# Mutating a nanobody against a DUF192 domain protein

The surface this nanobody covered was mostly loop, with exposed backbone and several hydrophobic and histidine side chains. A pair of phenylalanines, part of a helix and a glutamate on a strand completed the site. It belonged to a DUF192 domain-containing protein from Chloroflexota.

Target sequence: MPEMVQVMVDQKVIANQVIYADTYQLRRQGVLGKEKLETNEGVLLVSSSSTGMSLFHSIHMFGVPFELAVAWLTRNRKIIHTKLAKPGRIYFPPGFFTDTAYILELHPEHYELLQGSTEISWEENGR

Starting nanobody, 125 residues: EVQLVESGGGLVQPGGSLRLSCAASGFTISSYIMAWFRQAPGKEREGVSGIDIAAGTTYYADSVKGRFTISSDNAKNTVYLQMNSLRPEDTAVYYCARIRSEWEGRTFTLKVDYWGKGTLVTVSS

The two are predicted to dock like this:
Amino acid sequence: MPEMVQVMVDQKVIANQVIYADTYQLRRQGVLGKEKLETNEGVLLVSSSSTGMSLFHSIHMFGVPFELAVAWLTRNRKIIHTKLAKPGRIYFPPGFFTDTAYILELHPEHYELLQGSTEISWEENGR
Amino acid sequence: EVQLVESGGGLVQPGGSLRLSCAASGFTISSYIMAWFRQAPGKEREGVSGIDIAAGTTYYADSVKGRFTISSDNAKNTVYLQMNSLRPEDTAVYYCARIRSEWEGRTFTLKVDYWGKGTLVTVSS
């Protein structure tokens, strides 16, 4: 059973069923296979390397039939880029050497909030 | 065994030029993204420039665009960084890196799997 986290902006929970995707299998799966994403659902992609240089770069939306609010985050959980990602497209960070340790994928209704925010936090849900 | 050996570092005055070399062995550079990173004292290592040799694409950090040029000589299995109009803030240890890139599901991930030992560049009066 994957670990779930509550994602917060300014101490307010905005999504509480966010998969903490810190394994190869969870990152690879992501939102694939879903027909829609509920308002409180999401995926937080977590970089595979705690000791080496392993960074996220671009994402694609092939096989995802719905929109996503996407944020690229630094290791310090700061938002460096946001996109409203549409099916069938590829989205890039602002530069090739961007320090992206996390990618957060949420329901598109959170997009404007993410655009106006500088930092994301999260806490483990009980289980 | 994979090895990356940097050379060409040294002391240079502001406005000067240096050319760094990264001689690679144990693999063919044309099959990878090769990159230069740098680390100034007290700072985290940062990307400077990269080259995807098969695609013919080059990348530069904003701070070095127009001043630095990355290139390769595939016959010598060597990557170069031509550094012009050098500034004191370019002072750092410069590292050659081999980057393995892959799609992991829907995410394109960049992993440095080998680092060189670095060459020191000092830009000072």

All structures and binding outcomes here were computed, and none was checked by experiment. Each round mutated the parent sequence, meaning the best design up to that point. Numbering runs sequentially along each chain, without an antibody scheme, and residues belong to the binder unless marked as the target's.

Round 1. All told, the T109P variant was predicted to bind the target far more weakly. T109, in CDR3, had only grazed target S54, L55 and F56, but its neighbours F108 and L110 both formed backbone hydrogen bonds with that loop. The variant could not be placed reliably, perhaps because proline's ring restricted the backbone between them.

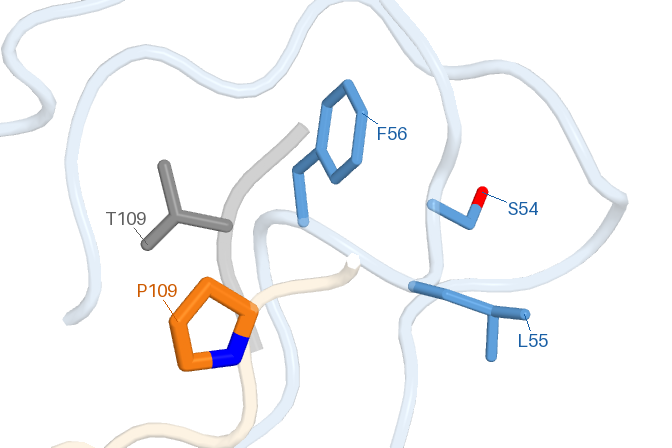
T109P beside target S54, L55 and F56, with the old side chain in gray, the new one in orange and target residues in blue. These views use one predicted model apiece and draw its polar contacts as dashes; the text counts only contacts that most of the models share.

Round 2. With F108L engineered into the binder, the target was expected to find it an essentially unchanged partner. Leucine gave up the CDR3 ring's packing against target H57 and S58 but kept the backbone hydrogen bonds to both, suggesting that the main chain mattered more here.

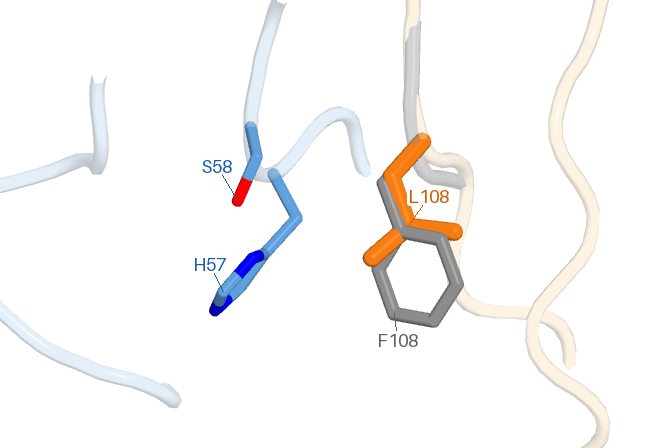
F108L with target H57 and S58.

Round 3. The predicted binding outcome for E104Y, compared with the parent sequence, was a large loss. E104, in CDR3, had rested against target Y24 and formed a salt bridge with target R27. Tyrosine touched both helix residues but offered no negative charge, which probably explained the cost. Some packing by W103 and F108 also disappeared.

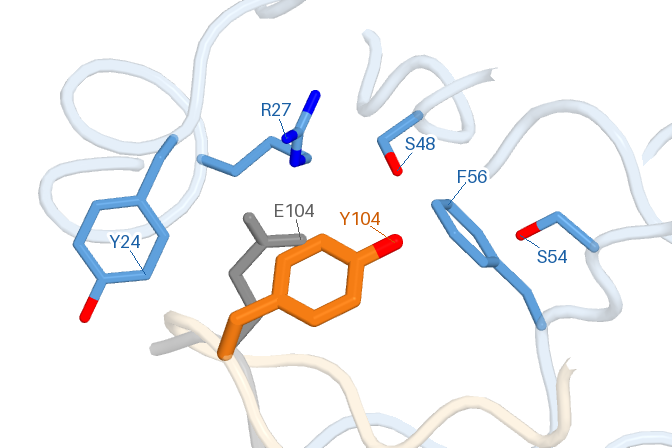
E104Y with target Y24, R27 and nearby loop residues.

Round 4. Variant Y59I, modelled against the target, showed a large loss in affinity. This CDR2 position met target F96 and F97 both before and after, while several CDR3 contacts rearranged. An aromatic ring may have suited the phenylalanines better than a short, branched side chain, though the contacts gave no clear answer.

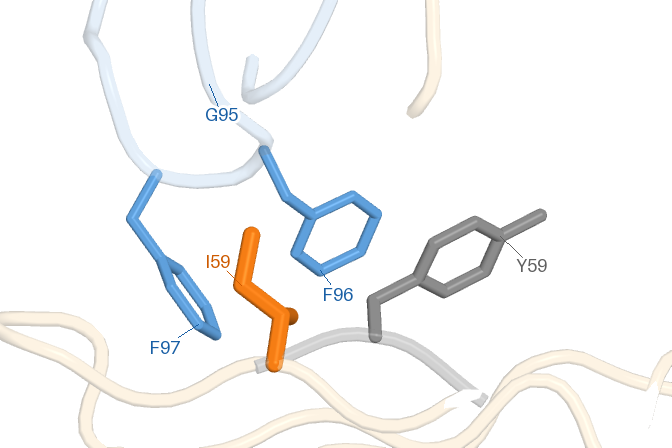
Y59I with target G95, F96 and F97.

Round 5. Bearing Y59T+R106N, the binder was predicted to bind much less strongly. Besides Y59's ring, it gave up a CDR3 arginine that had lain against target L32, H60 and V64, hydrogen-bonded to that histidine's backbone and formed a salt bridge with target E105. No convincing complex emerged, and the effects of the two mutations could not be separated.

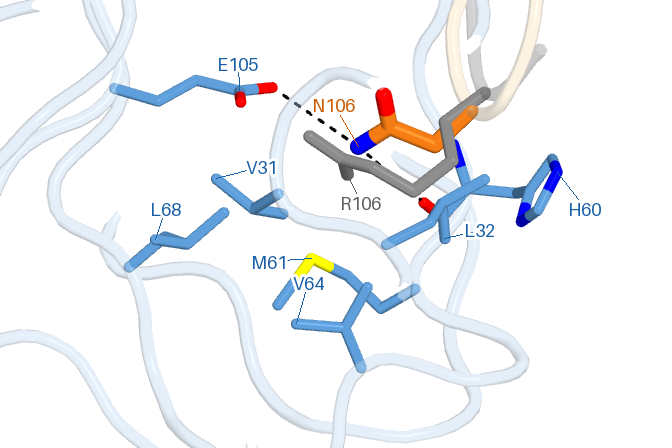
R106N with target L32, H60, V64 and E105.

Round 6. In silico, the R106L variant's affinity declined sharply relative to the parent sequence. Changing the arginine alone was enough to leave the binder without a dependable binding position. Leucine is hydrophobic, but it presumably lacked the reach and charge needed to pair with target E105.

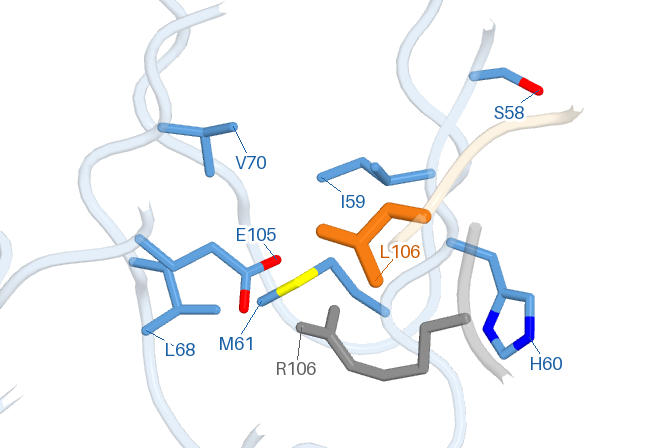
R106L laid onto the earlier design's pose, with target I59, H60, M61 and E105.

Round 7. Overall, the A35G variant was predicted to bind more weakly. The methyl group of A35, in CDR1, had touched target F97, whereas glycine made no lasting contact, and K111 also parted from target S54. Lost packing or a more flexible backbone could have been responsible.

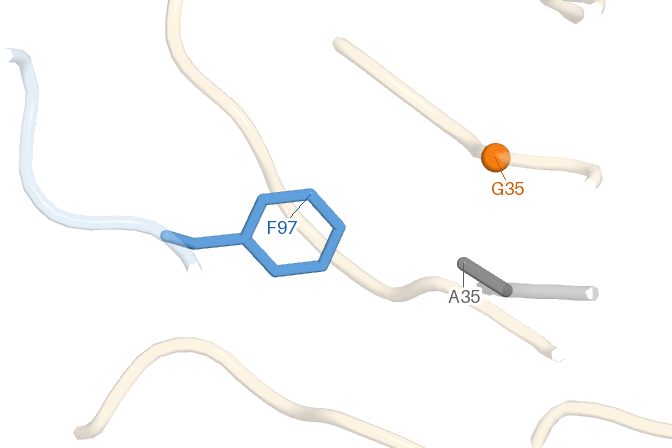
A35G with target F97.

Round 8. With I99L+W103T built in, the target was expected to find the binder a tighter partner. I99 had only brushed target F96, but leucine settled against both target L55 and F96, and framework F37 also reached that target leucine. Further along CDR3, threonine gave up the tryptophan's contacts with target I59 and H60, and F108 lost its backbone bond to target H57. Better hydrophobic packing may have outweighed the losses, although neither mutation was tested alone. Both entered the parent sequence.

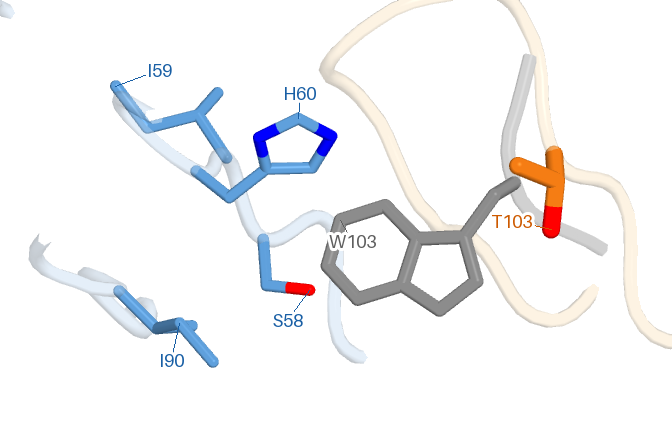
W103T with target S58, I59, H60 and I90.

Round 9. For T109R, the computed binding outcome against the new parent sequence was a gain. Arginine leaned on target H57, as threonine by now did, but also brought a positive charge near target R27, and G105 lost its hydrogen bond to target H60. These contacts did not explain the improvement. R109 was carried forward.

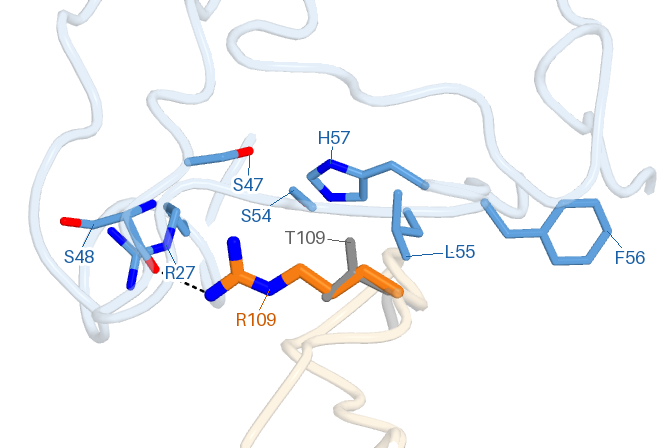
T109R with target R27, F56 and H57.

Round 10. Variant R109S, assessed against the target, showed a loss in predicted affinity. Serine kept the contact with target H57 and removed the like charge near target R27, while K111 regained target S54. Arginine had now outperformed two small hydroxyl side chains, for reasons the contacts left unclear, and it stayed.

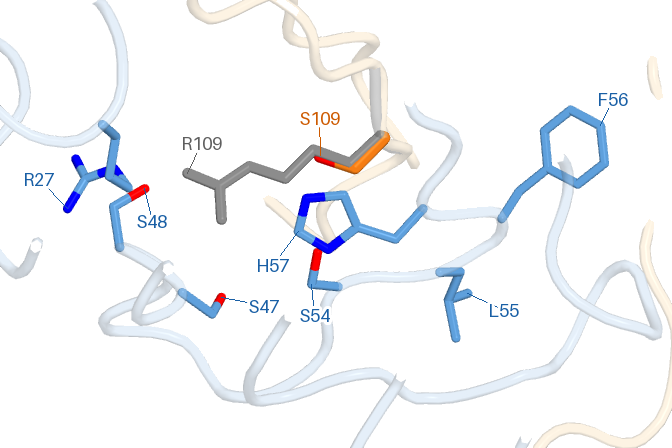
R109S with target R27, S54 and H57.

Round 11. Carrying L110P, the binder was modelled as binding far less strongly. L110, in CDR3, had nestled against target L55 and F96 and shared a backbone hydrogen bond with the former. Proline has no amide hydrogen and constrains the chain, so it plausibly disrupted that pairing. No reliable bound arrangement was found.

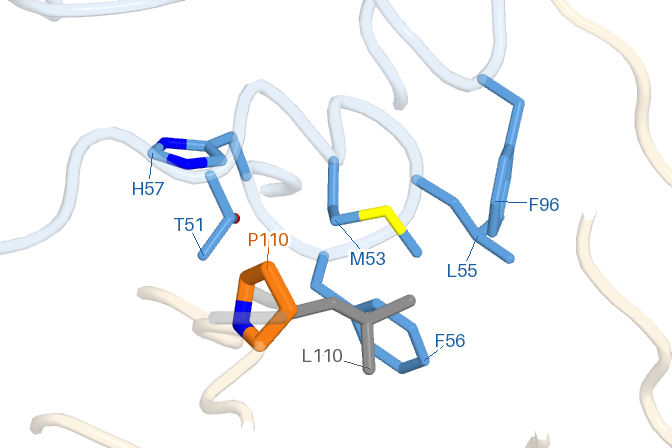
L110P with target L55, F56 and F96.

Round 12. The F108T variant's computed affinity was about on par with the parent sequence. Threonine preserved the backbone pairing with target S58 and added a further hydrogen bond to it. R106 and T107 picked up target I59, while framework R45 let go of target M53. The side chain at 108 again seemed to matter little, and F108 remained.

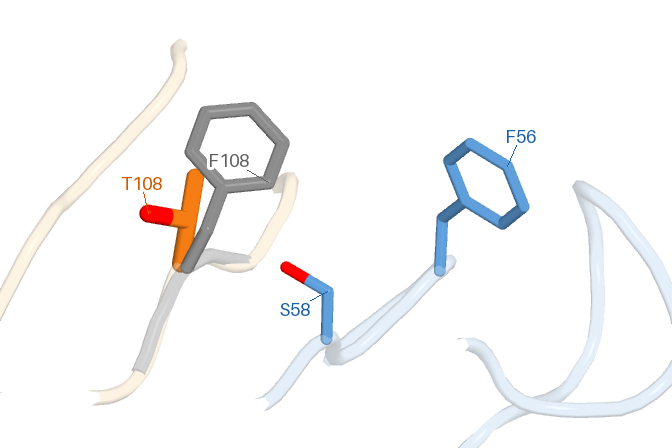
F108T with target F56 and S58.

Round 13. All told, the L110Y variant was predicted to bind more strongly. Tyrosine retained the backbone bond to target L55, and packing shifted from target L55 and F96 to target F56 and F96. Its ring probably suited those aromatic neighbours. Elsewhere, I33 regained contact with target F96 and E104 added packing against target R27. Y110 joined the parent sequence.

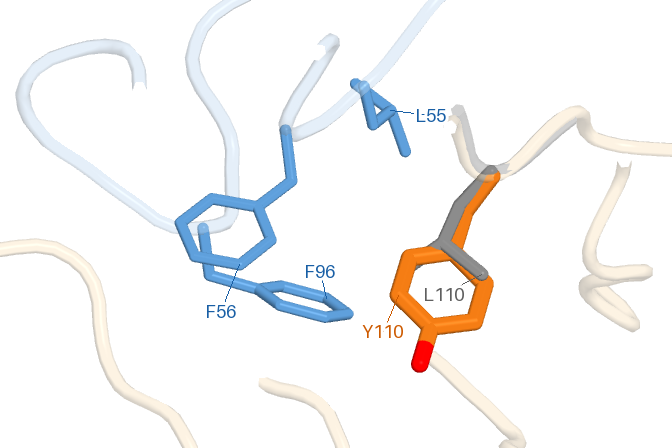
L110Y with target L55, F56 and F96.

Round 14. With G50H introduced, the target was expected to find the binder a much looser partner. G50, in CDR2, had sat just within reach of target F97. The variant had no trustworthy placement, possibly because a histidine ring needed more room than this spot offered.

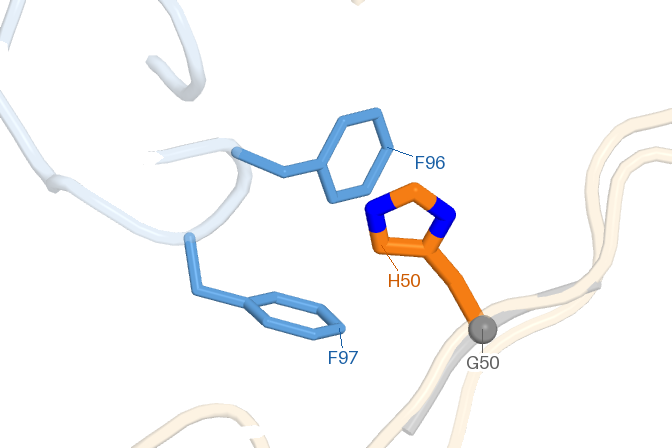
G50H laid onto the earlier design's pose, with target F96 and F97.

Round 15. The predicted binding outcome for T107V+Y110L, relative to the parent sequence, was a large loss. T107, in CDR3, had rested on target H57, which valine only skimmed. Leucine at 110 kept the backbone bond and touched target L55, F56 and F96, but the I33 and E104 contacts gained in round 13 vanished. Undoing that round probably contributed, while the share due to T107V remained unknown.

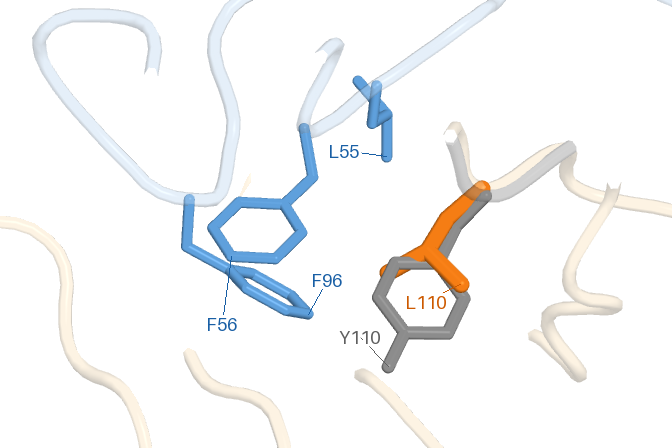
Y110L with target L55, F56 and F96.

Round 16. Variant Y59V+R106K, modelled against the target, showed a steep loss in affinity. Y59 had been touching target F96 and R106 pairing with target E105, but the variant could not be positioned with any certainty. Lysine kept the charge without arginine's broad hydrogen-bonding group. Since a mutation at 59 had already been costly alone, this round could not show whether lysine was tolerable.

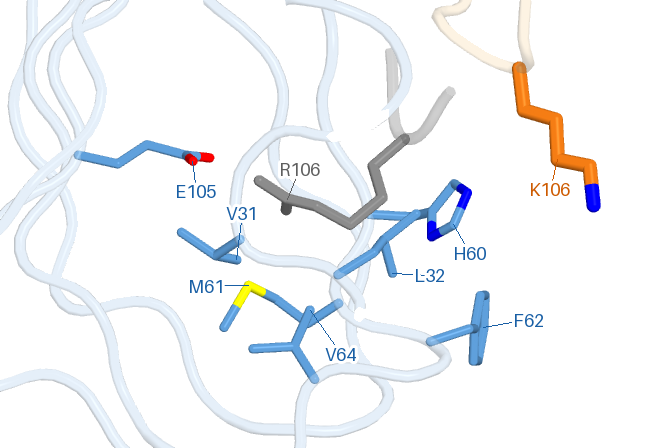
R106K laid onto the earlier design's pose, with target L32, H60, V64 and E105.

Round 17. Bearing F108Q, the binder was predicted to bind with about the same strength. Like threonine, glutamine kept the backbone pairing with target S58 and added a hydrogen bond, while R106 and T107 gained contact with target I59. This again pointed to a position working through its main chain, and the parent sequence was retained.

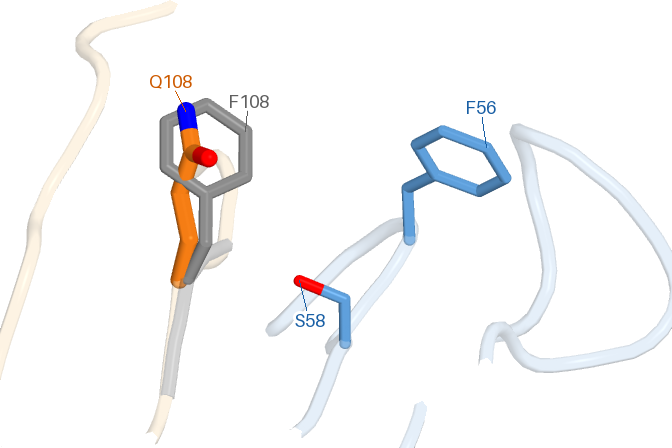
F108Q with target F56 and S58.

The best design came from round 13 and carried I99L+W103T+T109R+L110Y. It was predicted to bind far better than the starting nanobody, with a confidently modelled interface.

Final sequence: EVQLVESGGGLVQPGGSLRLSCAASGFTISSYIMAWFRQAPGKEREGVSGIDIAAGTTYYADSVKGRFTISSDNAKNTVYLQMNSLRPEDTAVYYCARLRSETEGRTFRYKVDYWGKGTLVTVSS

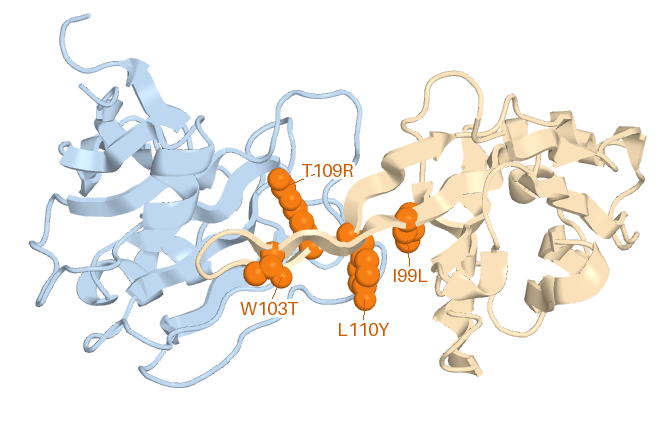
The whole final complex, with the target in pale blue, the binder in pale orange and side chains that differ from the start as orange spheres.

The predictions favored a binder whose CDR3 paired its backbone with the target's loop, through positions 106, 108 and 110 meeting target H60, S58 and L55 respectively. They also favored complementary charges, with arginine at 106 for target E105 and glutamate at 104 for target R27. Around target F96, tyrosine was preferred at both 59 and 110, and leucine at 99 was beneficial as a pair with threonine at 103. Framework F37, R45 and W115 covered target M53 in the final model, though none was varied. Arginine did best at 109 without an evident reason, while 108 accepted aromatic, aliphatic and polar side chains.

The changes to avoid, by the same predictions, were proline at 109 or 110, uncharged replacements at 104 or 106, a bulky residue such as histidine at 50, glycine at 35, and loss of the aromatic ring at 59.